# Side-chain preferences of a nanobody against a Myxococcota protein

The target is a putative restriction endonuclease domain-containing protein from Myxococcota, and the sequence used may represent one domain of it.

Target sequence: MRKAAVYAAAGIPEYWIVNLHDDVVEVSRAPQREARAYTETRVARRGERLELVALPGTSAAVDDLLPED

Starting nanobody (VHH): QVQLQESGGGLVQAGGSLRLSCAASEHTVIFILMGWFRQAPGKEREFVAAISLSGRFKYYADSVKGRFTISRDNAKRTQYLQMSSLKPEDTAVYYCAAGTFILYMDDEDGWDYWGQGTQVTVSS

Predicted complex (target, then binder):
Amino acid sequence: MRKAAVYAAAGIPEYWIVNLHDDVVEVSRAPQREARAYTETRVARRGERLELVALPGTSAAVDDLLPED
Amino acid sequence: QVQLQESGGGLVQAGGSLRLSCAASEHTVIFILMGWFRQAPGKEREFVAAISLSGRFKYYADSVKGRFTISRDNAKRTQYLQMSSLKPEDTAVYYCAAGTFILYMDDEDGWDYWGQGTQVTVSS
Repeated sequence: MRKAAVYAAAGIPEYWIVNLHDDVVEVSRAPQREARAYTETRVARRGERLELVALPGTSAAVDDLLPED
Repeated sequence: QVQLQESGGGLVQAGGSLRLSCAASEHTVIFILMGWFRQAPGKEREFVAAISLSGRFKYYADSVKGRFTISRDNAKRTQYLQMSSLKPEDTAVYYCAAGTFILYMDDEDGWDYWGQGTQVTVSS
């Protein structure tokens, strides 16, 4: 069972994967408990910022979540 | 299997400083987040600080912001918590944590690996 399915089934609002191979952050949102899946996914790239769902006004630059190079 | 080991705990006078270290065993797992939680007697475990893989994103609980600094050295698979201006209410067992994804950073359920804890005692 993938962790995303566990978190979506629990109704956790947001789930992020830092993809080091593609140098991006994959963001999953809008969980559906019965489907055990997130219905919104998007890719955030260097130069973008992501707002934290639980902490309004708090954001992270994708560049700061990824290693240099 | 991944093991996290804290060190640097101890007894310190109020207003003093202490540096905690957490080293991970040699391993192929990449820790996207490393961080610290603490638990005082009779209280629930609470979030203290988190740091991203690059070290450039850091997040602190309001109760320690401005007094604690988190850092990491990926070559040594080690993270550090520099604690300054310590208060008696900082007395707790401090736990090192690490995760392979980002969820709710201040929620213990979002962390995959845990150390055994190190005691920090701040005397007045």

Residues are numbered sequentially along each chain, without an antibody numbering scheme. All structures are computed, and every outcome is a prediction drawn from the modelled interface rather than a measurement.

On one side of the target's site, a helix bearing Lys3 and Tyr7 leads through Ile12 into a strand containing Glu14, Tyr15 and Trp16. A hydrophobic surface extends across its Val18, Leu20, Leu52, Leu55 and Leu65, bordered by an acidic rim of Asp63, Asp64 and Glu68. The binder's CDR3 loop lies along the helix and strand, CDR1 touches the hydrophobic surface, and CDR2 spans that surface and the rim. Each variant is made from, and compared with, the working design, meaning the best one so far.

## CDR3 between helix and strand

The swap L103S replaces a binder leucine that rests against the target's Tyr7, Ile12 and Tyr15. The result is a large predicted gain, and the variant becomes the working design. The serine still touches Tyr7 and hydrogen-bonds to the backbone of target Glu14, while the backbone of binder Asp109 gains a bond to Tyr7. A small polar side chain probably fits beside the strand more easily than leucine does.

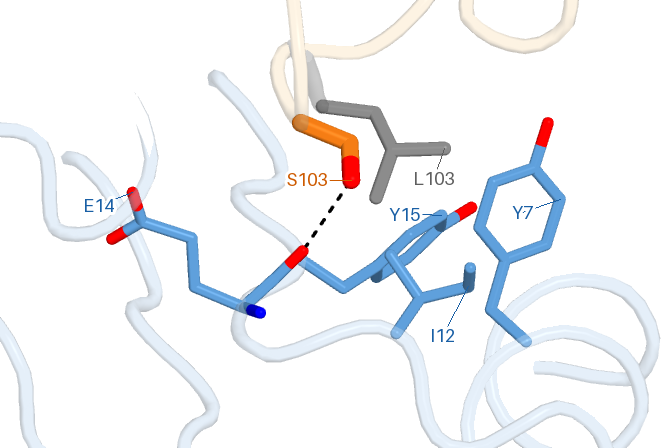
L103S beside target Tyr7, Ile12, Glu14 and Tyr15, with the old side chain in gray, the new one in orange and target residues in blue. Dashes in these pictures mark polar contacts in a single prediction; the text counts only contacts that most of the models share.

## CDR2 and the acidic rim

L53F and S54K alter a leucine that contacts target Leu20 and Pro67 and a serine bonded to the backbone of target Asp64. Predicted binding is far weaker. The binder cannot be placed reliably, so there are no new contacts to interpret, although both swaps add bulk and may crowd the rim.

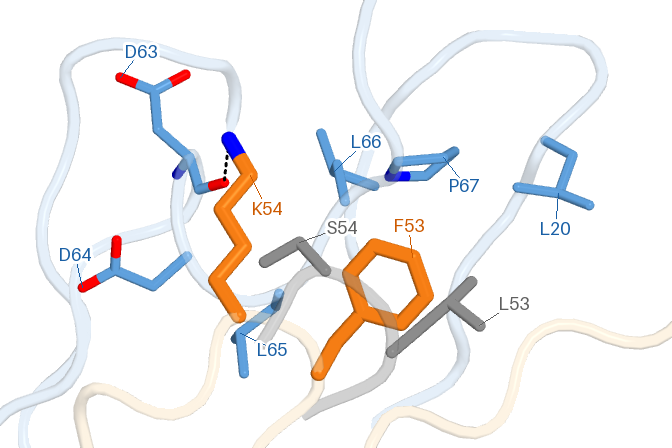
S54K and L53F near target Leu20 and the stretch from Asp63 to Pro67.

The next variant combines I30Y, S54R, Y59K and S103G. In the working design, Ile30 touches target Leu20, Ser54 bonds to target Asp64, Tyr59 lies on target Leu55 and Thr58, and Ser103 meets target Tyr7 and Glu14. The predicted effect is strongly negative. No dependable complex emerges and no single swap can be blamed, but adding positive charge near the acidic rim is evidently not enough to carry this combination.

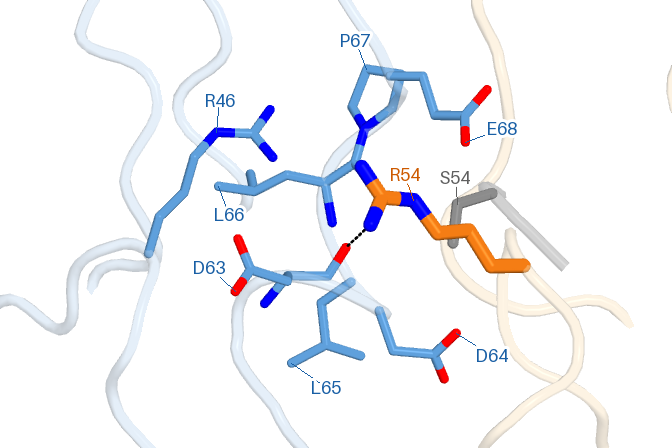
S54R with target Arg46 and residues Asp63 to Glu68.

S52L, S54E, Y104F and D112E change both CDR2 and CDR3. The two binder serines bond to the backbone of target Asp64, with Ser52 also touching target Leu65; binder Tyr104 contacts target Tyr7 and Ile12, and binder Asp112 forms a salt bridge with target Lys3. Together the swaps bring a large predicted loss. The binding mode is uncertain, though leucine lacks serine's hydrogen-bonding hydroxyl and glutamate might be repelled by the rim.

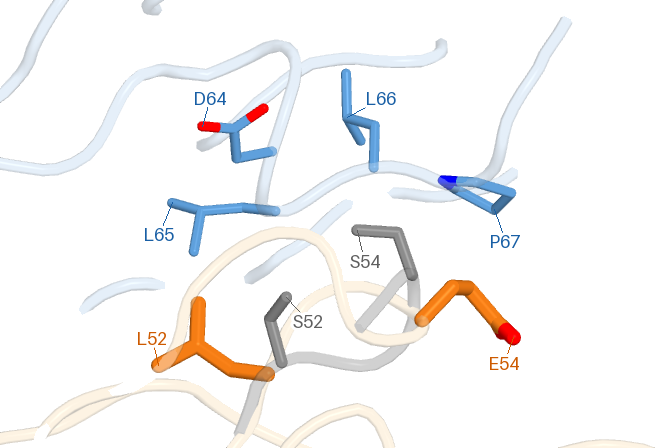
S54E and S52L, laid onto the earlier design's pose, beside target Asp64, Leu65, Leu66 and Pro67.

R56K is paired with F101A. Binder Arg56 hydrogen-bonds to the target backbone at Asp63 and Leu66 and forms salt bridges with Asp64 and Glu68, despite the like charge of target Arg46 nearby. Binder Phe101 covers target Lys3, Tyr7 and Tyr15. The pair is expected to hurt greatly, and without a trustworthy structure its two effects cannot be separated.

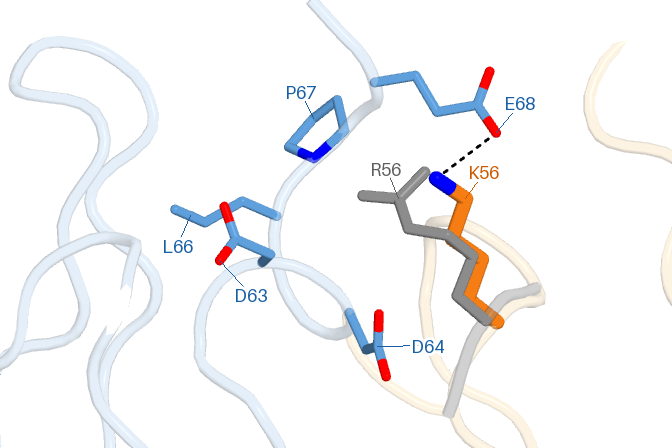
R56K among target Asp63, Asp64, Leu66, Pro67 and Glu68.

R56K is then made alone, changing the same arginine at the rim while binder Phe101 stays. Predicted binding is again much weaker, and the binder's position is unresolved. Lysine keeps the charge but lacks the flat guanidinium group that donates hydrogen bonds in several directions, which may matter in this sequence background.

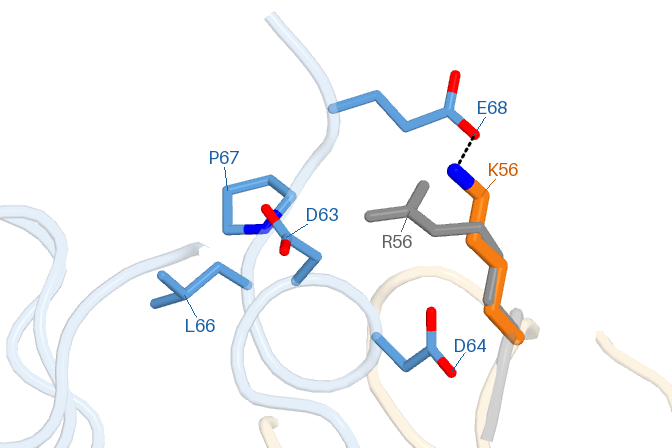
R56K facing the target's Asp63, Asp64 and Glu68.

## The hydrophobic surface

I32L exchanges the CDR1 isoleucine that touches target Val18 for its isomer. The predicted loss is large. The model settles on no clear arrangement, so contacts offer no explanation; possibly the fit depends on where the side chain branches.

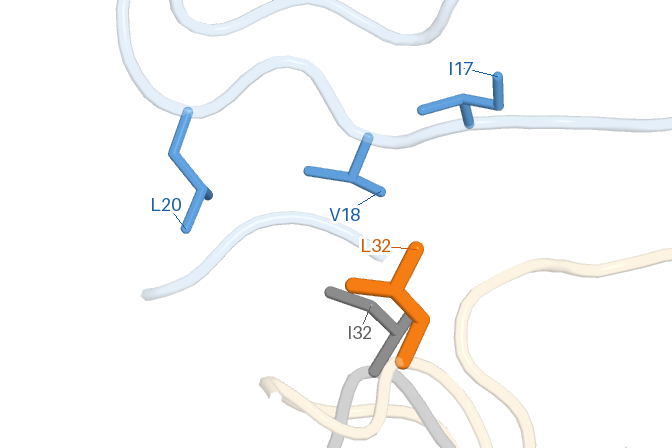
I32L next to target Ile17, Val18 and Leu20.

I102W concerns a binder residue that pairs backbone to backbone with target Trp16 and sets its side chain against Trp16 and Leu65. The swap is expected to hurt badly, and it leaves the docking in doubt. An indole ring may be too large to fit while the backbones remain paired.

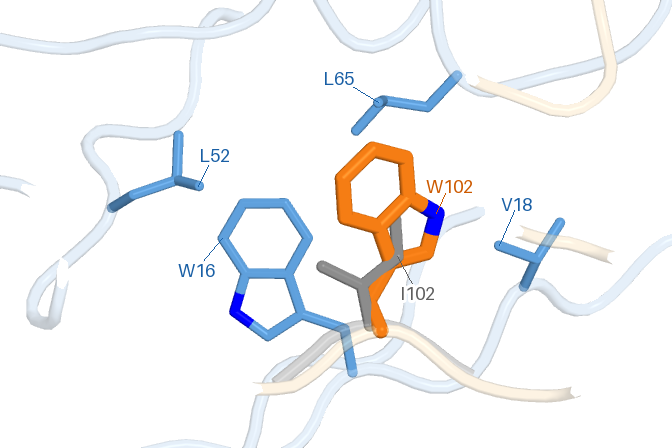
I102W with target Trp16, Val18, Leu52 and Leu65.

F57S, Y104I, D106E and D109L come together. Beforehand, the binder's Phe57 sits on target Ala60 and Leu65, its Tyr104 on target Tyr7 and Ile12, and its Asp106 on target Leu55, while its Asp109 backbone bonds to target Tyr7. The predicted effect is strongly negative, with no reliable geometry. Removing the phenyl ring from a nonpolar patch is one plausible cause among several.

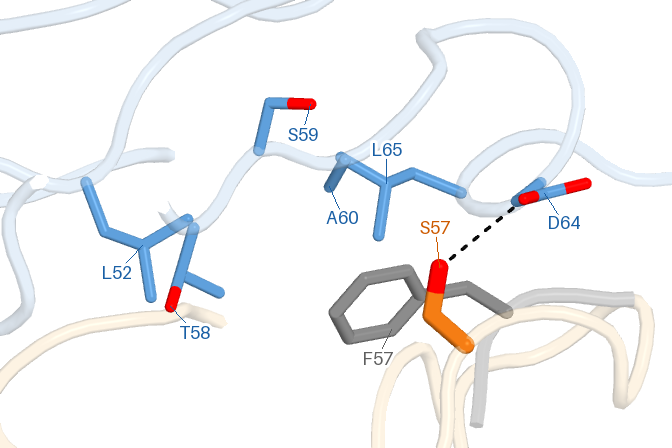
F57S over the target surface around Leu52, Thr58, Ala60 and Leu65.

## Contacts across CDR2 and CDR3

R56K and D106T change the arginine bonded to the rim and the aspartate lying against target Leu55. Predicted binding is stronger, and both swaps enter the working design. The lysine touches target Asp64 and Glu68 and keeps only the Glu68 salt bridge, without arginine's backbone bonds. The threonine stays on Leu55, and binder Tyr104 leaves target Ile12. Since R56K alone gives a large predicted loss, D106T makes the difference, perhaps because a neutral, methyl-bearing side chain suits a leucine neighbour better than a carboxylate does.

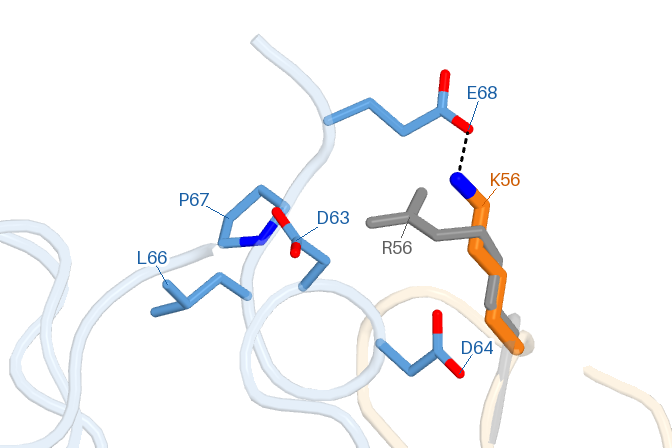
R56K alongside target Asp63, Asp64, Leu66, Pro67 and Glu68.

S54T and D109R replace the serine bonded to the backbone of target Asp64 and the aspartate whose own backbone bonds to target Tyr7. They give a predicted gain and are carried forward. Both bonds survive, while the threonine adds packing against target Asp64, Leu66 and Pro67 and the arginine reaches target Ile12. This extra packing may outweigh that lost between binder Ser52 and target Leu65 and between binder Lys56 and target Glu68, though neither swap is isolated.

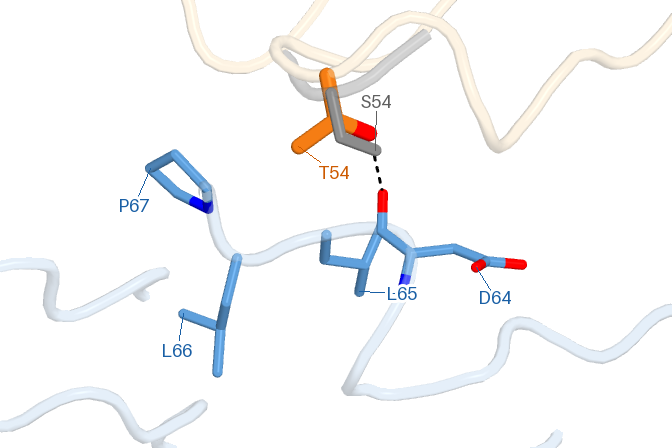
S54T against target Asp64, Leu65, Leu66 and Pro67.

S52G and D112N affect the other serine bonded to target Asp64 and the aspartate paired with target Lys3. A large predicted loss follows. Each new residue only grazes its former partner, binder Leu53 loses target Leu20, and binder Thr54 loses target Leu66 and Pro67. One or both polar links probably help hold neighbouring residues in place.

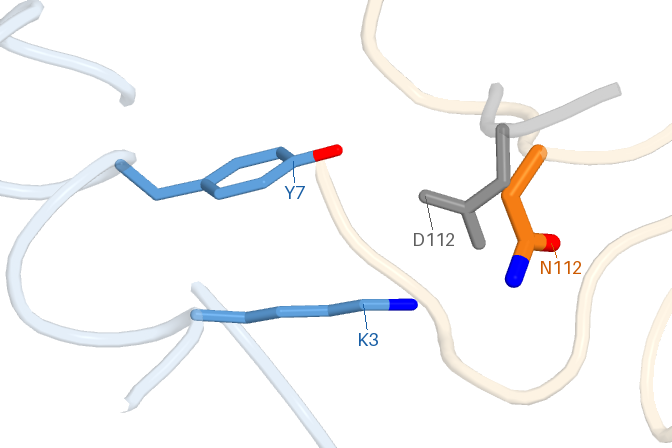
D112N near target Lys3 and Tyr7.

Another variant carries F57P, Y104F, R109K and D112E. At this stage the binder's Phe57 contacts target Ala60 and Leu65, its Tyr104 target Ala54, its Arg109 target Tyr7 and Ile12, and its Asp112 target Lys3. Predicted binding is far weaker, and the complex is too uncertain to read. Proline is a reasonable suspect, since it removes the aromatic ring and constrains the backbone, but the milder swaps may contribute.

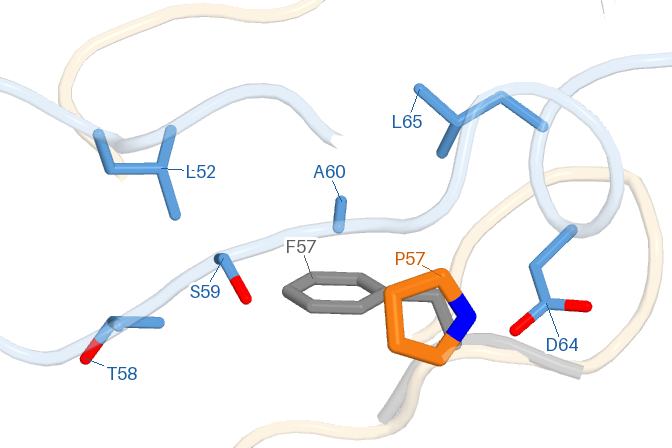
F57P, laid onto the earlier design's pose, near target Thr58, Ala60, Asp64 and Leu65.

## CDR3 along Tyr7, Tyr15 and Trp16 of the target

I32V and S103T modify the isoleucine on target Val18 and the serine bonded to the backbone of target Glu14. The predicted effect is negative. Valine retains Val18, whereas threonine lies against target Tyr7 and Tyr15 without the Glu14 bond. Binder Arg109 trades its bond to Tyr7 for one to target Ala10, binder Asp112 gains a bond to Tyr7, and binder Leu53 loses target Leu20. Either the smaller residue at 32 or the larger one at 103 could be shifting the fit.

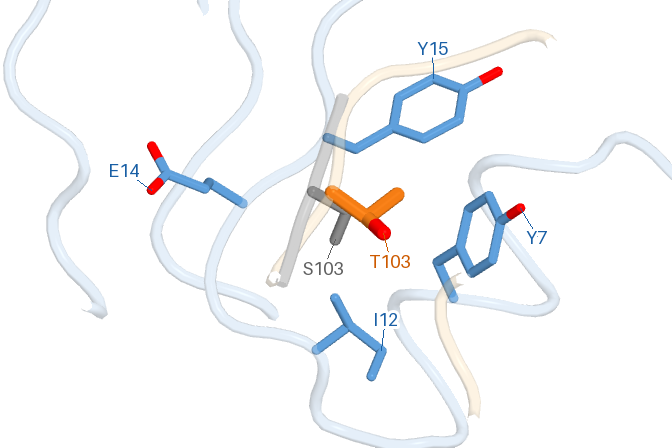
S103T beside target Tyr7, Ile12, Glu14 and Tyr15.

T100Y, F101I, M105L and D112Q all fall in CDR3. Binder Thr100 only brushes target Lys3, as binder Met105 does target Leu52 and Leu55; the phenylalanine covers target Lys3, Tyr7 and Tyr15, and the aspartate pairs with Lys3. The combination is expected to hurt greatly. On the target, the new tyrosine bonds to Lys3, isoleucine keeps phenylalanine's partners, leucine reaches Leu52 and glutamine bonds to Tyr7. However, the salt bridge disappears and CDR2 loses packing against target Leu20, Leu66 and Pro67, which the new contacts apparently fail to offset.

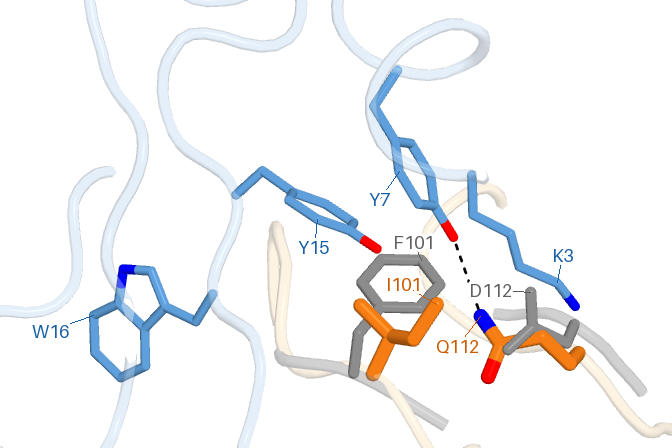
F101I and D112Q with target Lys3, Tyr7, Tyr15 and Trp16.

K56R, F101A, Y104A and M105I are made together. Binder Lys56 meets target Asp64 and Glu68, binder Phe101 covers target Lys3, Tyr7 and Tyr15, binder Tyr104 touches target Ala54, and binder Met105 skims target Leu52 and Leu55. The predicted effect is positive, making this the working design. Arginine recovers its backbone bonds and both salt bridges, and isoleucine settles against Leu52. Binder Ala101 keeps only Tyr15, and binder Ala104 makes little contact.

Nearby, binder Ser103 exchanges its bond to target Glu14 for contact with Tyr15, and binder Arg109 bonds to the backbone of target Ala10 instead of to Tyr7. The restored rim network and added packing may explain the gain, and the two aromatic rings appear dispensable in this setting.

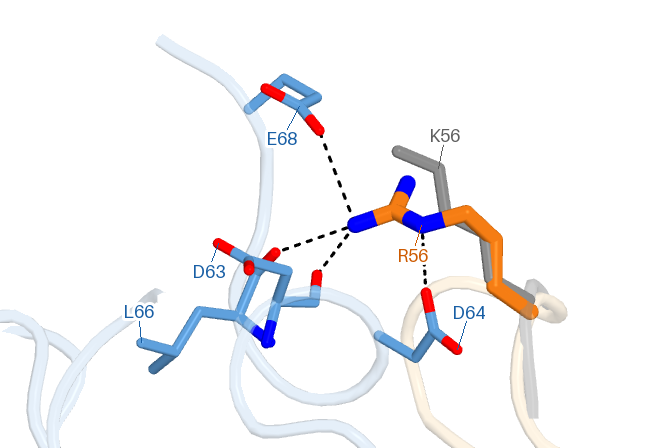
K56R among target Asp63, Asp64, Leu66 and Glu68.

I102F and R109I replace the isoleucine on target Trp16 and Leu65 and the arginine that meets target Ala10 and Ile12. Predicted binding is weaker. Phenylalanine keeps the backbone pairing and adds target Leu52, while the new isoleucine retains Ile12 and bonds through its backbone to target Tyr7 in place of Ala10. Binder Ser103 regains target Glu14, and binder Ala104 reaches Ile12. These contacts do not readily explain the loss, though crowding at 102 or removal of the arginine might.

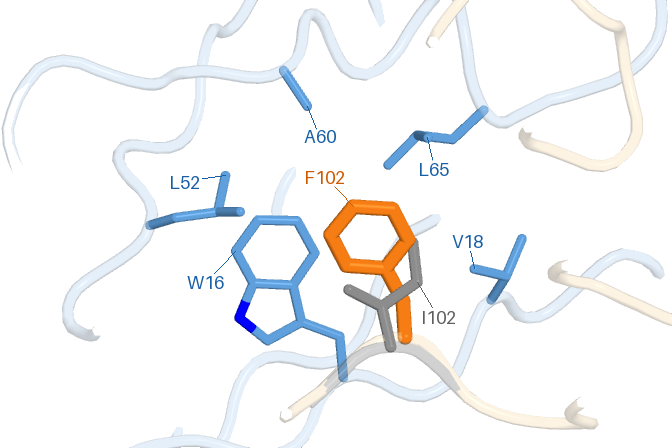
I102F with target Trp16, Val18, Leu52, Ala60 and Leu65.

## The aromatic residues of CDR2

F57N changes only the phenylalanine that lies across target Thr58, Ala60 and Leu65. It produces a large predicted loss. Asparagine scarcely reaches the surface, and binder Ser52 loses its bond to target Asp64. The ring therefore seems both to cover a nonpolar patch and to steady CDR2 against the rim.

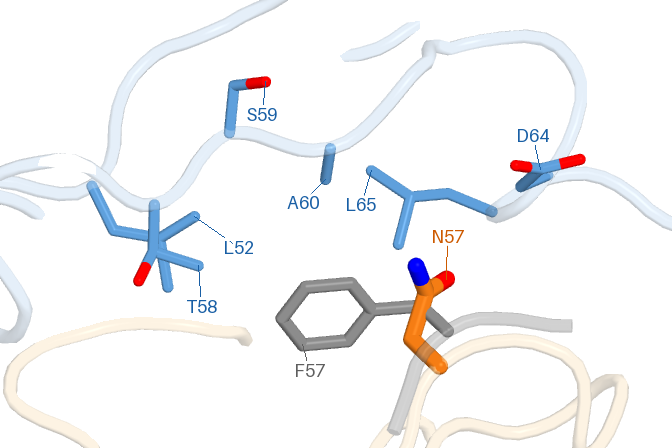
F57N above target Thr58, Ala60, Asp64 and Leu65.

Y59W and S103D alter the tyrosine on target Leu55 and Thr58 and the serine against target Tyr7 and Tyr15. The predicted effect is strongly negative, and no convincing placement is found. Aspartate may be repelled by target Glu14, or tryptophan may be too bulky for its site.

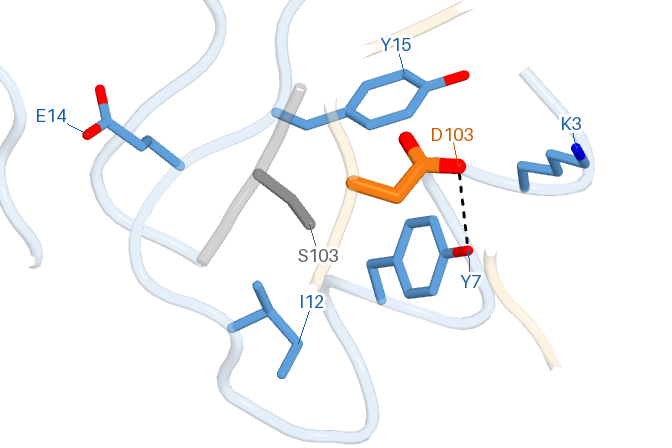
S103D near target Lys3, Tyr7, Ile12, Glu14 and Tyr15.

## The interface as a whole

The best design is the one produced by K56R, F101A, Y104A and M105I. Relative to the start it carries S54T, F101A, L103S, Y104A, M105I, D106T and D109R, with the original Arg56 restored. Its predicted binding is far stronger than that of the starting nanobody, and its interface is modelled with confidence.

Final sequence: QVQLQESGGGLVQAGGSLRLSCAASEHTVIFILMGWFRQAPGKEREFVAAISLTGRFKYYADSVKGRFTISRDNAKRTQYLQMSSLKPEDTAVYYCAAGTAISAITDERGWDYWGQGTQVTVSS

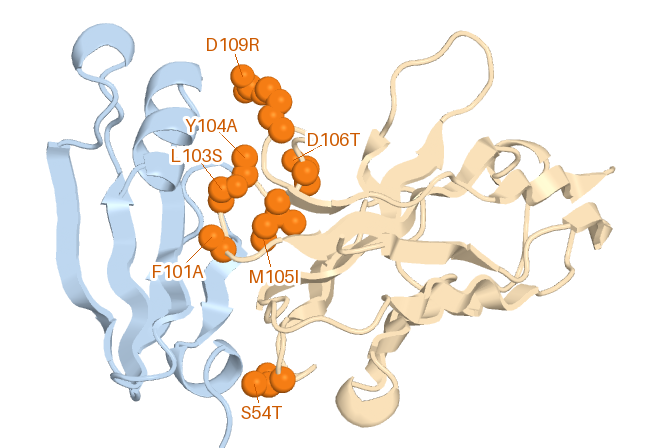
The final complex, with the target in pale blue, the binder in pale orange and side chains that differ from the start as orange spheres.

At the target's acidic rim, the predictions favor small hydroxyl-bearing binder residues, Ser52 and Thr54, that bond to the exposed backbone. Binder Arg56 adds backbone bonds and salt bridges, while lysine there fares well only in designs that also have Thr106. Over the hydrophobic surface, they favor the binder's Phe57, Ile32 and Ile102, each supported by a lone swap, with Ile30, Leu53, Tyr59, Ile105 and a neutral Thr106 completing the cover. Along the helix and strand, they favor a small Ser103 in the binder and, on evidence from combined swaps, an Arg109 reaching target Ile12 and an Asp112 paired with target Lys3. Alanine can suffice at binder positions 101 and 104.

The predictions argue against losing the ring at binder position 57, placing tryptophan at 102, or using leucine at 32 or 103. Less certainly, because these swaps come in combinations, they also disfavor charged residues at 54 or 103 and replacement of Ser52 or Asp112.